Interviewer: The target is a ketosteroid isomerase-like protein from Longispora, possibly just one domain of it: MSDILETIDTLYAALDARDGDAMAACYHPEARFRDPLFDLRGAEIGAMWRMLTSRSEDLRAEVSDIRVTGDTKALAHWTARYTFGQRPVVNEVRAAYRFADDARIIDHVDAFDLTYWAGQALGGIPALVTRMPGGAGLLRRKVRRQLDAHMAQSGE

The starting binder is an antibody Fv, with its heavy and light chains each numbered sequentially: VH: QVQLVQSGSELKKPGASVKVSCKASGYSFRRFFMNWVRQAPGQGLEWMGWILTLIGRPTYAQGFTGRFVFSLDTSVSTAYLQISSLKAEDTAVYYCARMNTSRWFTRDDVDDRDVWGQGTTVTVSS VL: DIQMTQSPSTLSASVGDRVTITCRASQSIIDELAWYQQKPGKAPKLLIYKASSLQSGVPSRFSGSGSGTEFTLTISSLQPDDFATYYCQQPFSKPYTFGQGTKLEIK

Where do they meet?

Designer: The heavy chain lies across acidic helices bearing target Glu6, Asp9, Asp16 and Asp21. The light chain reaches loops around target Arg18 and Asp58, and both chains meet a strand at target Arg60. All structures and binding effects here are predictions and may be mistaken.

Interviewer: The starting design is our reference. Might changing heavy arginine 31 to tyrosine, phenylalanine 33 to tyrosine and leucine 52 to glutamine weaken binding?

Designer: Yes, poorer binding is expected, so the reference stays. In it, heavy Arg31 forms a salt bridge with target Asp9, heavy Phe33 rests on target Ala13, and heavy Leu52 covers target Thr10 and Ala22. The variant has no reliable pose. Losing a charge pair or adding polarity against small side chains could each contribute.

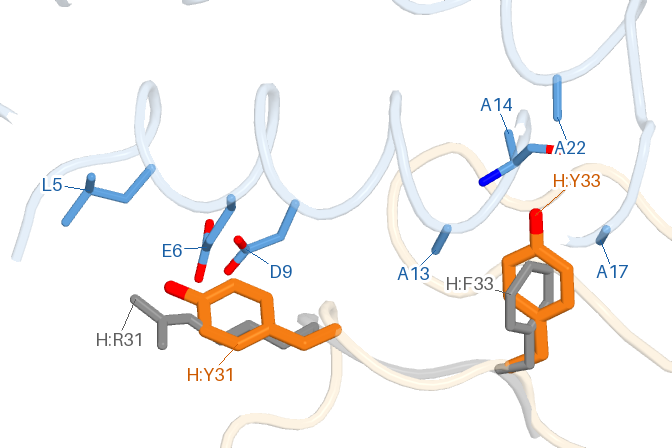
Heavy arginine 31 to tyrosine and phenylalanine 33 to tyrosine, overlaid on the reference pose near target Asp9 and Ala13, with old side chains gray, new ones orange and target residues blue. These views use one predicted model apiece and draw its polar contacts as dashes; the text counts only contacts that most of the models share.

Interviewer: Does heavy arginine 103 to glutamate make the binder less effective?

Designer: Yes, it is predicted to be less effective, and is dropped. Heavy Arg103 pairs with target Asp16, though it also sits near the positive target Arg60. With glutamate, no dependable pose emerges. I infer that a negative charge suits this acidic neighborhood poorly.

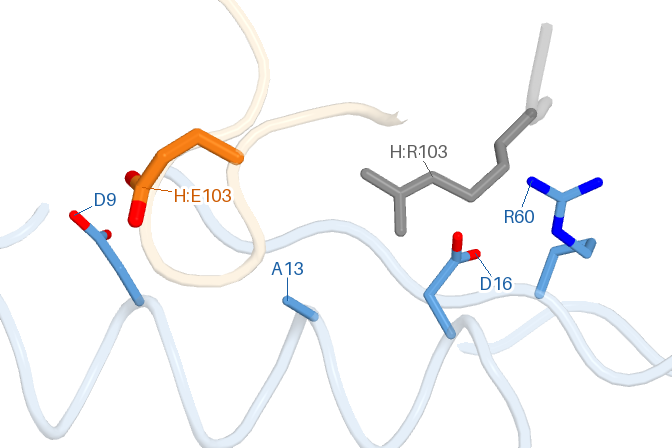
Heavy arginine 103 to glutamate, overlaid on the reference pose near target Asp16 and Arg60.

Interviewer: Does heavy aspartate 111 to arginine make a better binder?

Designer: It does in the prediction, and this becomes the reference. Neither residue holds a steady target contact, although heavy Phe32 now meets target Asp9. Removing a negative charge may ease the approach to an acidic surface.

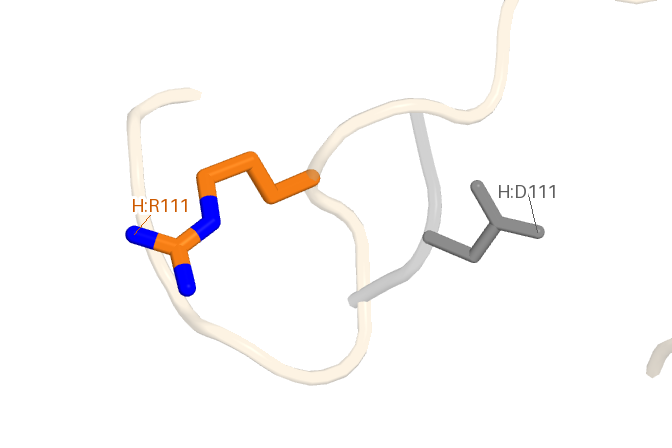
Heavy aspartate 111 to arginine, with no target residue close enough to be drawn.

Interviewer: My colleague thinks heavy phenylalanine 33 to tyrosine, heavy serine 102 to phenylalanine and light lysine 50 to threonine together weaken binding. Is that true?

Designer: The prediction agrees, so the reference stands. Heavy Tyr33 keeps the contact with target Ala13 and adds a hydrogen bond to target Asp19, but light Lys94 loses its salt bridge to that aspartate. Heavy position 102 stops grazing target Asp16, and light position 50 no longer sets a positive charge beside target Arg60. With gains and losses mixed, no single change can be blamed.

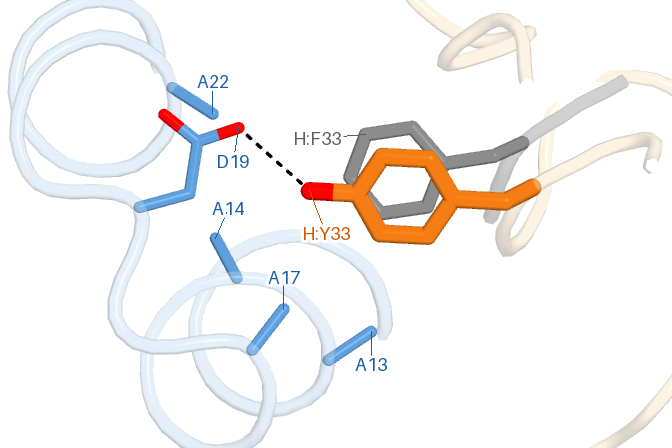
Heavy phenylalanine 33 to tyrosine, near target Ala13 and Asp19.

Interviewer: Might heavy phenylalanine 105 to leucine, with light phenylalanine 92 to isoleucine and serine 93 to tyrosine, be expected to bind more poorly?

Designer: Yes, weaker binding is expected, and the variant is set aside. Heavy Phe105 has no steady contact, and light Ser93 only brushes target Arg18. Light Phe92 lies against target Glu57 and Asp58, with a backbone hydrogen bond to Arg18. Disturbing that patch may matter, but the variant's pose is too uncertain to say.

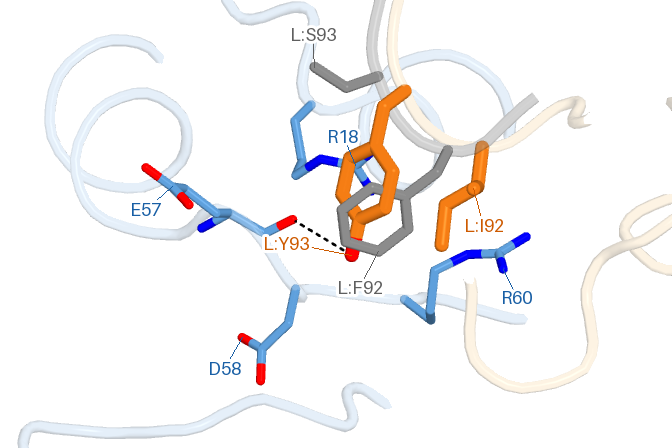
Light phenylalanine 92 to isoleucine and serine 93 to tyrosine, near target Arg18, Glu57 and Asp58.

Interviewer: Does light isoleucine 30 to arginine render the binder less effective?

Designer: No, it is predicted to be more effective, making it the new reference. Isoleucine hardly reaches target Asp58, whereas arginine hydrogen-bonds to its backbone. Light Pro91 also gains a backbone hydrogen bond to target Arg60. A long hydrogen-bond donor seems to suit this loop.

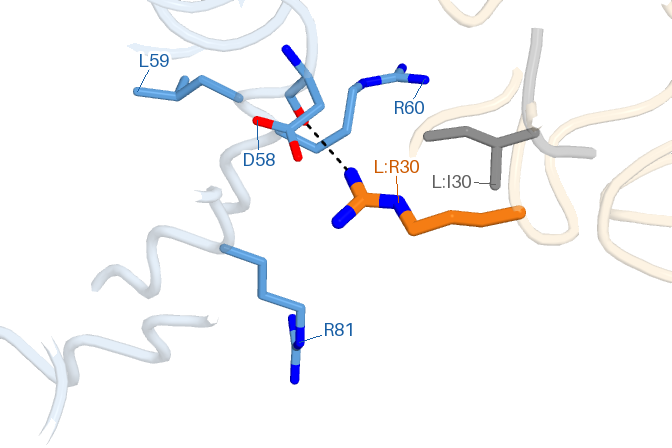
Light isoleucine 30 to arginine, near target Asp58 and Arg60.

Interviewer: Do heavy leucine 52 to isoleucine, threonine 101 to leucine and serine 102 to valine improve the binder?

Designer: Yes, greatly in the prediction, and all are carried forward. Where serine only skimmed target Asp16, heavy Val102 nestles against target Ala13, Asp16 and Ala17. Heavy position 101, previously without steady contact, gains a backbone hydrogen bond to target Arg60, while heavy Ile52 touches target Thr10 and Ala22 more lightly than leucine. Elsewhere, heavy Arg103 reaches target Glu62, and light Arg30 forms a salt bridge with target Asp58. A snugger heavy third loop is a plausible cause, but the credit is shared.

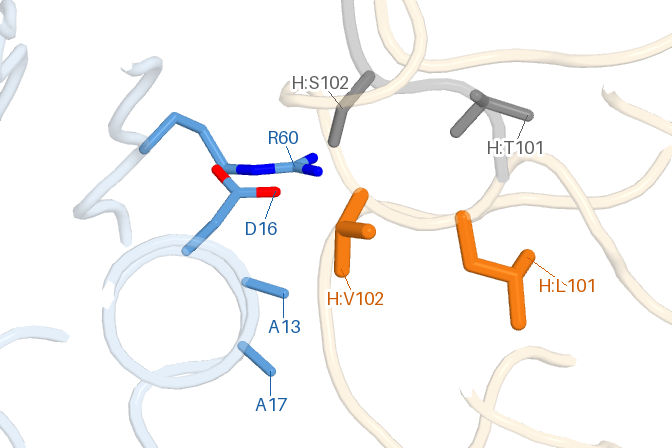
Heavy serine 102 to valine and threonine 101 to leucine, near target Ala13, Asp16, Ala17 and Arg60.

Interviewer: Is my colleague right that heavy arginine 31 to lysine, arginine 57 to tryptophan and arginine 107 to proline weaken binding?

Designer: Yes, far weaker binding is predicted, and none is kept. Heavy Arg31 pairs with target Asp9, heavy Arg57 pairs with target Asp19 and Asp21, and heavy Arg107 just grazes target Ile66. No trustworthy pose remains. Tryptophan cannot replace those salt bridges, and proline may distort the loop, but the effects cannot be separated.

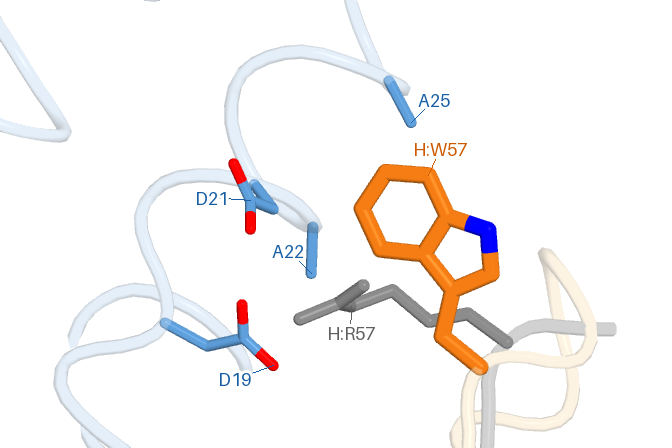
Heavy arginine 57 to tryptophan, near target Asp19 and Asp21.

Interviewer: Might heavy leucine 54 to methionine, methionine 99 to lysine and phenylalanine 105 to lysine give poorer binding?

Designer: No, the variant should bind better by prediction, and becomes the reference. Heavy Met54 adds target Thr7 to leucine's contacts with Glu6 and Thr10. At positions that had no steady contact, heavy Lys99 pairs with target Asp16 and heavy Lys105 with target Glu92. Heavy Arg103 and Arg111 also gain salt bridges, to target Glu62 and Asp9 respectively. Better charge matching may outweigh the losses, which include heavy Arg57's link to target Asp21 and heavy Leu101's hydrogen bond.

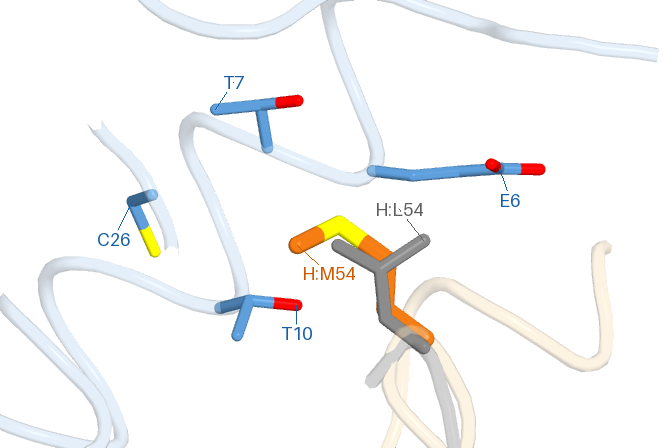
Heavy leucine 54 to methionine, near target Glu6, Thr7 and Thr10.

Interviewer: Does light aspartate 31 to serine leave the binder less effective?

Designer: No, it is predicted to be about equally effective, so the reference stays. The aspartate's faint contact with target Arg81 disappears. Light Arg30 also leaves Arg81, and light Lys50 pairs with target Glu62. This position looks peripheral.

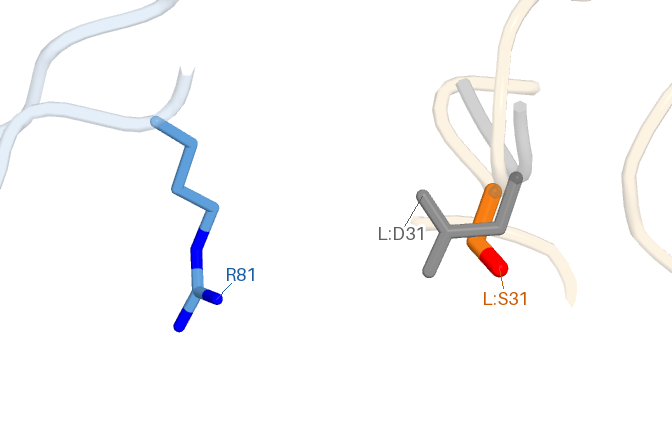
Light aspartate 31 to serine, near target Arg81.

Interviewer: Do heavy isoleucine 52 to valine, light arginine 30 to serine and light serine 93 to glutamate make a better binder?

Designer: No, a worse one is predicted, and we keep the reference. Heavy position 52 remains in marginal contact. Light position 30 loses its salt bridge and hydrogen bond with target Asp58, and light position 93 its hydrogen bond to target Arg18. Heavy Arg57 regains target Asp21, but the loosened light chain probably costs more.

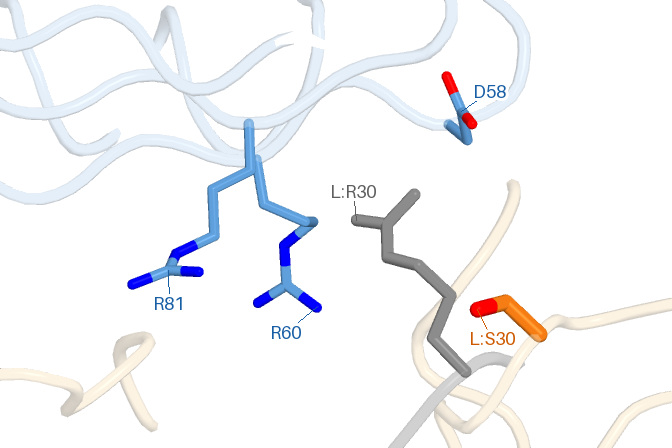
Light arginine 30 to serine, near target Asp58, Arg60 and Arg81.

Interviewer: My colleague suspects heavy arginine 111 to valine weakens binding. Does it?

Designer: No, predicted binding is comparable, and the reference holds. The salt bridge to target Asp9 goes, as do those of heavy Lys99 and Lys105. Meanwhile heavy Leu101 meets target Asp9, heavy Val102 meets target Tyr12, and heavy Arg57 pairs with target Asp21. These contacts may compensate.

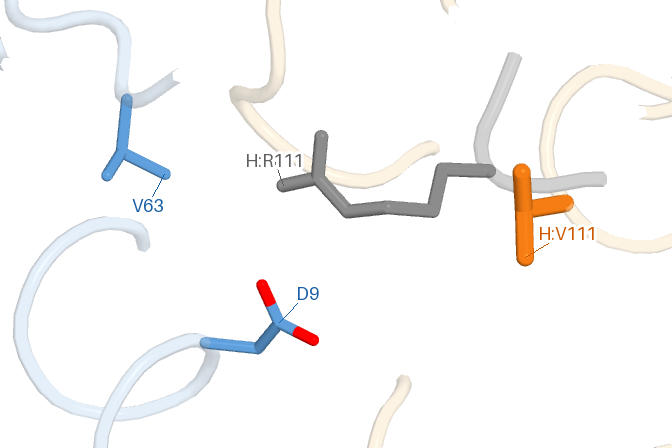
Heavy arginine 111 to valine, near target Asp9 and Val63.

Interviewer: Might heavy arginine 30 to lysine be expected to bind more poorly?

Designer: No, similar binding is expected, and arginine stays. Lysine still lies against target Glu6 but loses the salt bridge, which suggests that this pairing adds little.

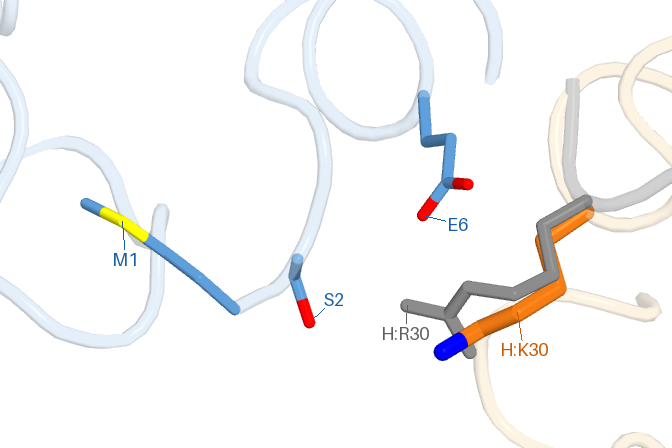
Heavy arginine 30 to lysine, near target Glu6.

Interviewer: Do heavy isoleucine 52 to histidine, heavy arginine 103 to asparagine and light glutamate 32 to glutamine render the binder less effective?

Designer: Yes, far less effective in the prediction, so they are discarded. Heavy Ile52 touches the target only lightly, but heavy Arg103 pairs with target Glu62, and light Glu32 with target Arg60. The variant has no convincing pose. Neutralizing both partners of that strand is a likely cause, though histidine may contribute.

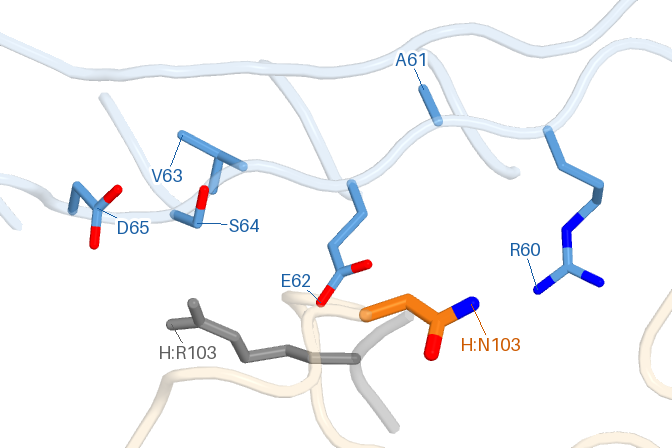
Heavy arginine 103 to asparagine, overlaid on the reference pose near target Arg60 and Glu62.

Interviewer: Does heavy arginine 111 to asparagine improve the binder?

Designer: No, it is predicted to be much the same, and is not adopted. As with valine, heavy positions 111, 99 and 105 lose their salt bridges while heavy Leu101 and Val102 gain contacts. Since arginine, valine and asparagine fare alike, the earlier gain here probably comes from removing aspartate.

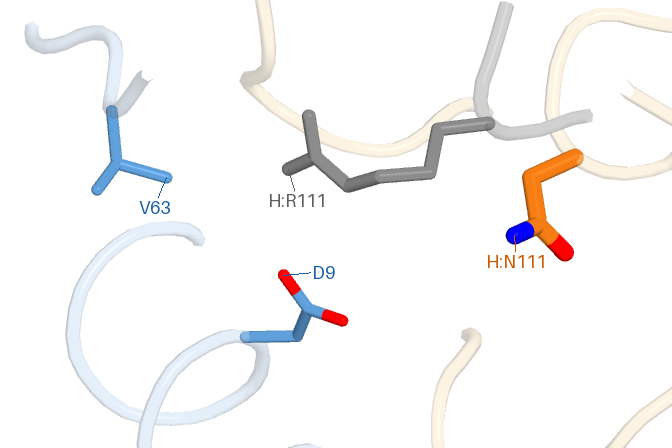
Heavy arginine 111 to asparagine, near target Asp9 and Val63.

Interviewer: Is it true, as my colleague thinks, that heavy arginine 31 to phenylalanine weakens binding?

Designer: Yes, much weaker binding is predicted, so arginine stays. It lies along target Leu5 and Glu6 and pairs with Asp9. Phenylalanine cannot make that salt bridge, and yields no reliable pose. This lone change suggests that heavy Arg31 is an anchor.

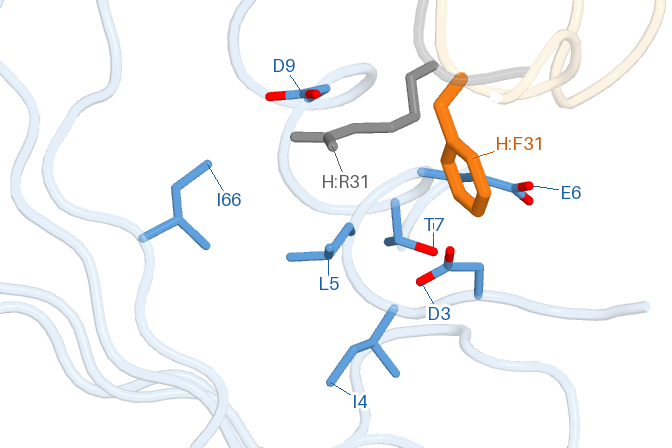
Heavy arginine 31 to phenylalanine, overlaid on the reference pose near target Leu5, Glu6 and Asp9.

Interviewer: Which design comes out best?

Designer: The reference that introduces heavy Met54, Lys99 and Lys105. It also carries heavy Ile52, Leu101, Val102 and Arg111, and light Arg30. It has a confidently modelled interface and is predicted to bind far better than the start.

Its sequence is: VH: QVQLVQSGSELKKPGASVKVSCKASGYSFRRFFMNWVRQAPGQGLEWMGWIITMIGRPTYAQGFTGRFVFSLDTSVSTAYLQISSLKAEDTAVYYCARKNLVRWKTRDDVRDRDVWGQGTTVTVSS VL: DIQMTQSPSTLSASVGDRVTITCRASQSIRDELAWYQQKPGKAPKLLIYKASSLQSGVPSRFSGSGSGTEFTLTISSLQPDDFATYYCQQPFSKPYTFGQGTKLEIK

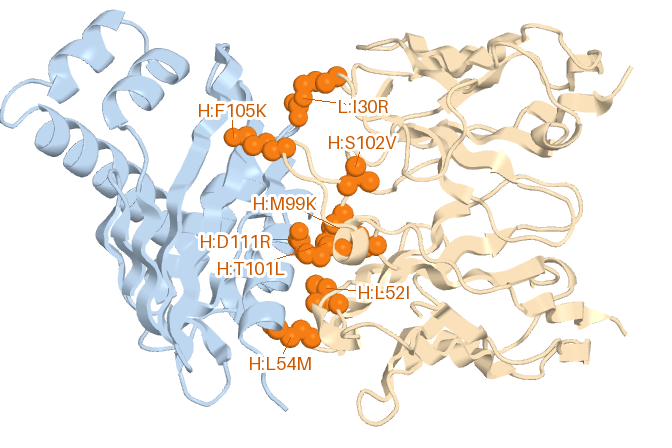
The whole final complex, with the target pale blue, the binder pale orange and side chains that differ from the start as orange spheres.

Interviewer: What does this target want from a binder?

Designer: The predictions favor well-placed positive charges, most clearly arginine at heavy 31 for target Asp9, heavy 103 for target Glu62 and light 30 for target Asp58. Heavy Arg57 facing target Asp19 and light Glu32 facing target Arg60 also look worth keeping, on evidence from combined changes.

Nonpolar side chains at heavy 33, 50, 54 and 102 cover the helical face, heavy Trp104 lies across the strands, and light Phe92 and Ser93 hold target Arg18. Not every salt bridge appears essential: heavy 30 accepts lysine, heavy 111 accepts neutral residues, and the pairings of heavy Lys99 and Lys105 can lapse with little predicted cost.

The predictions argue against acidic residues at heavy 103 or 111, an aromatic ring at heavy 31, and removing several charge partners at once.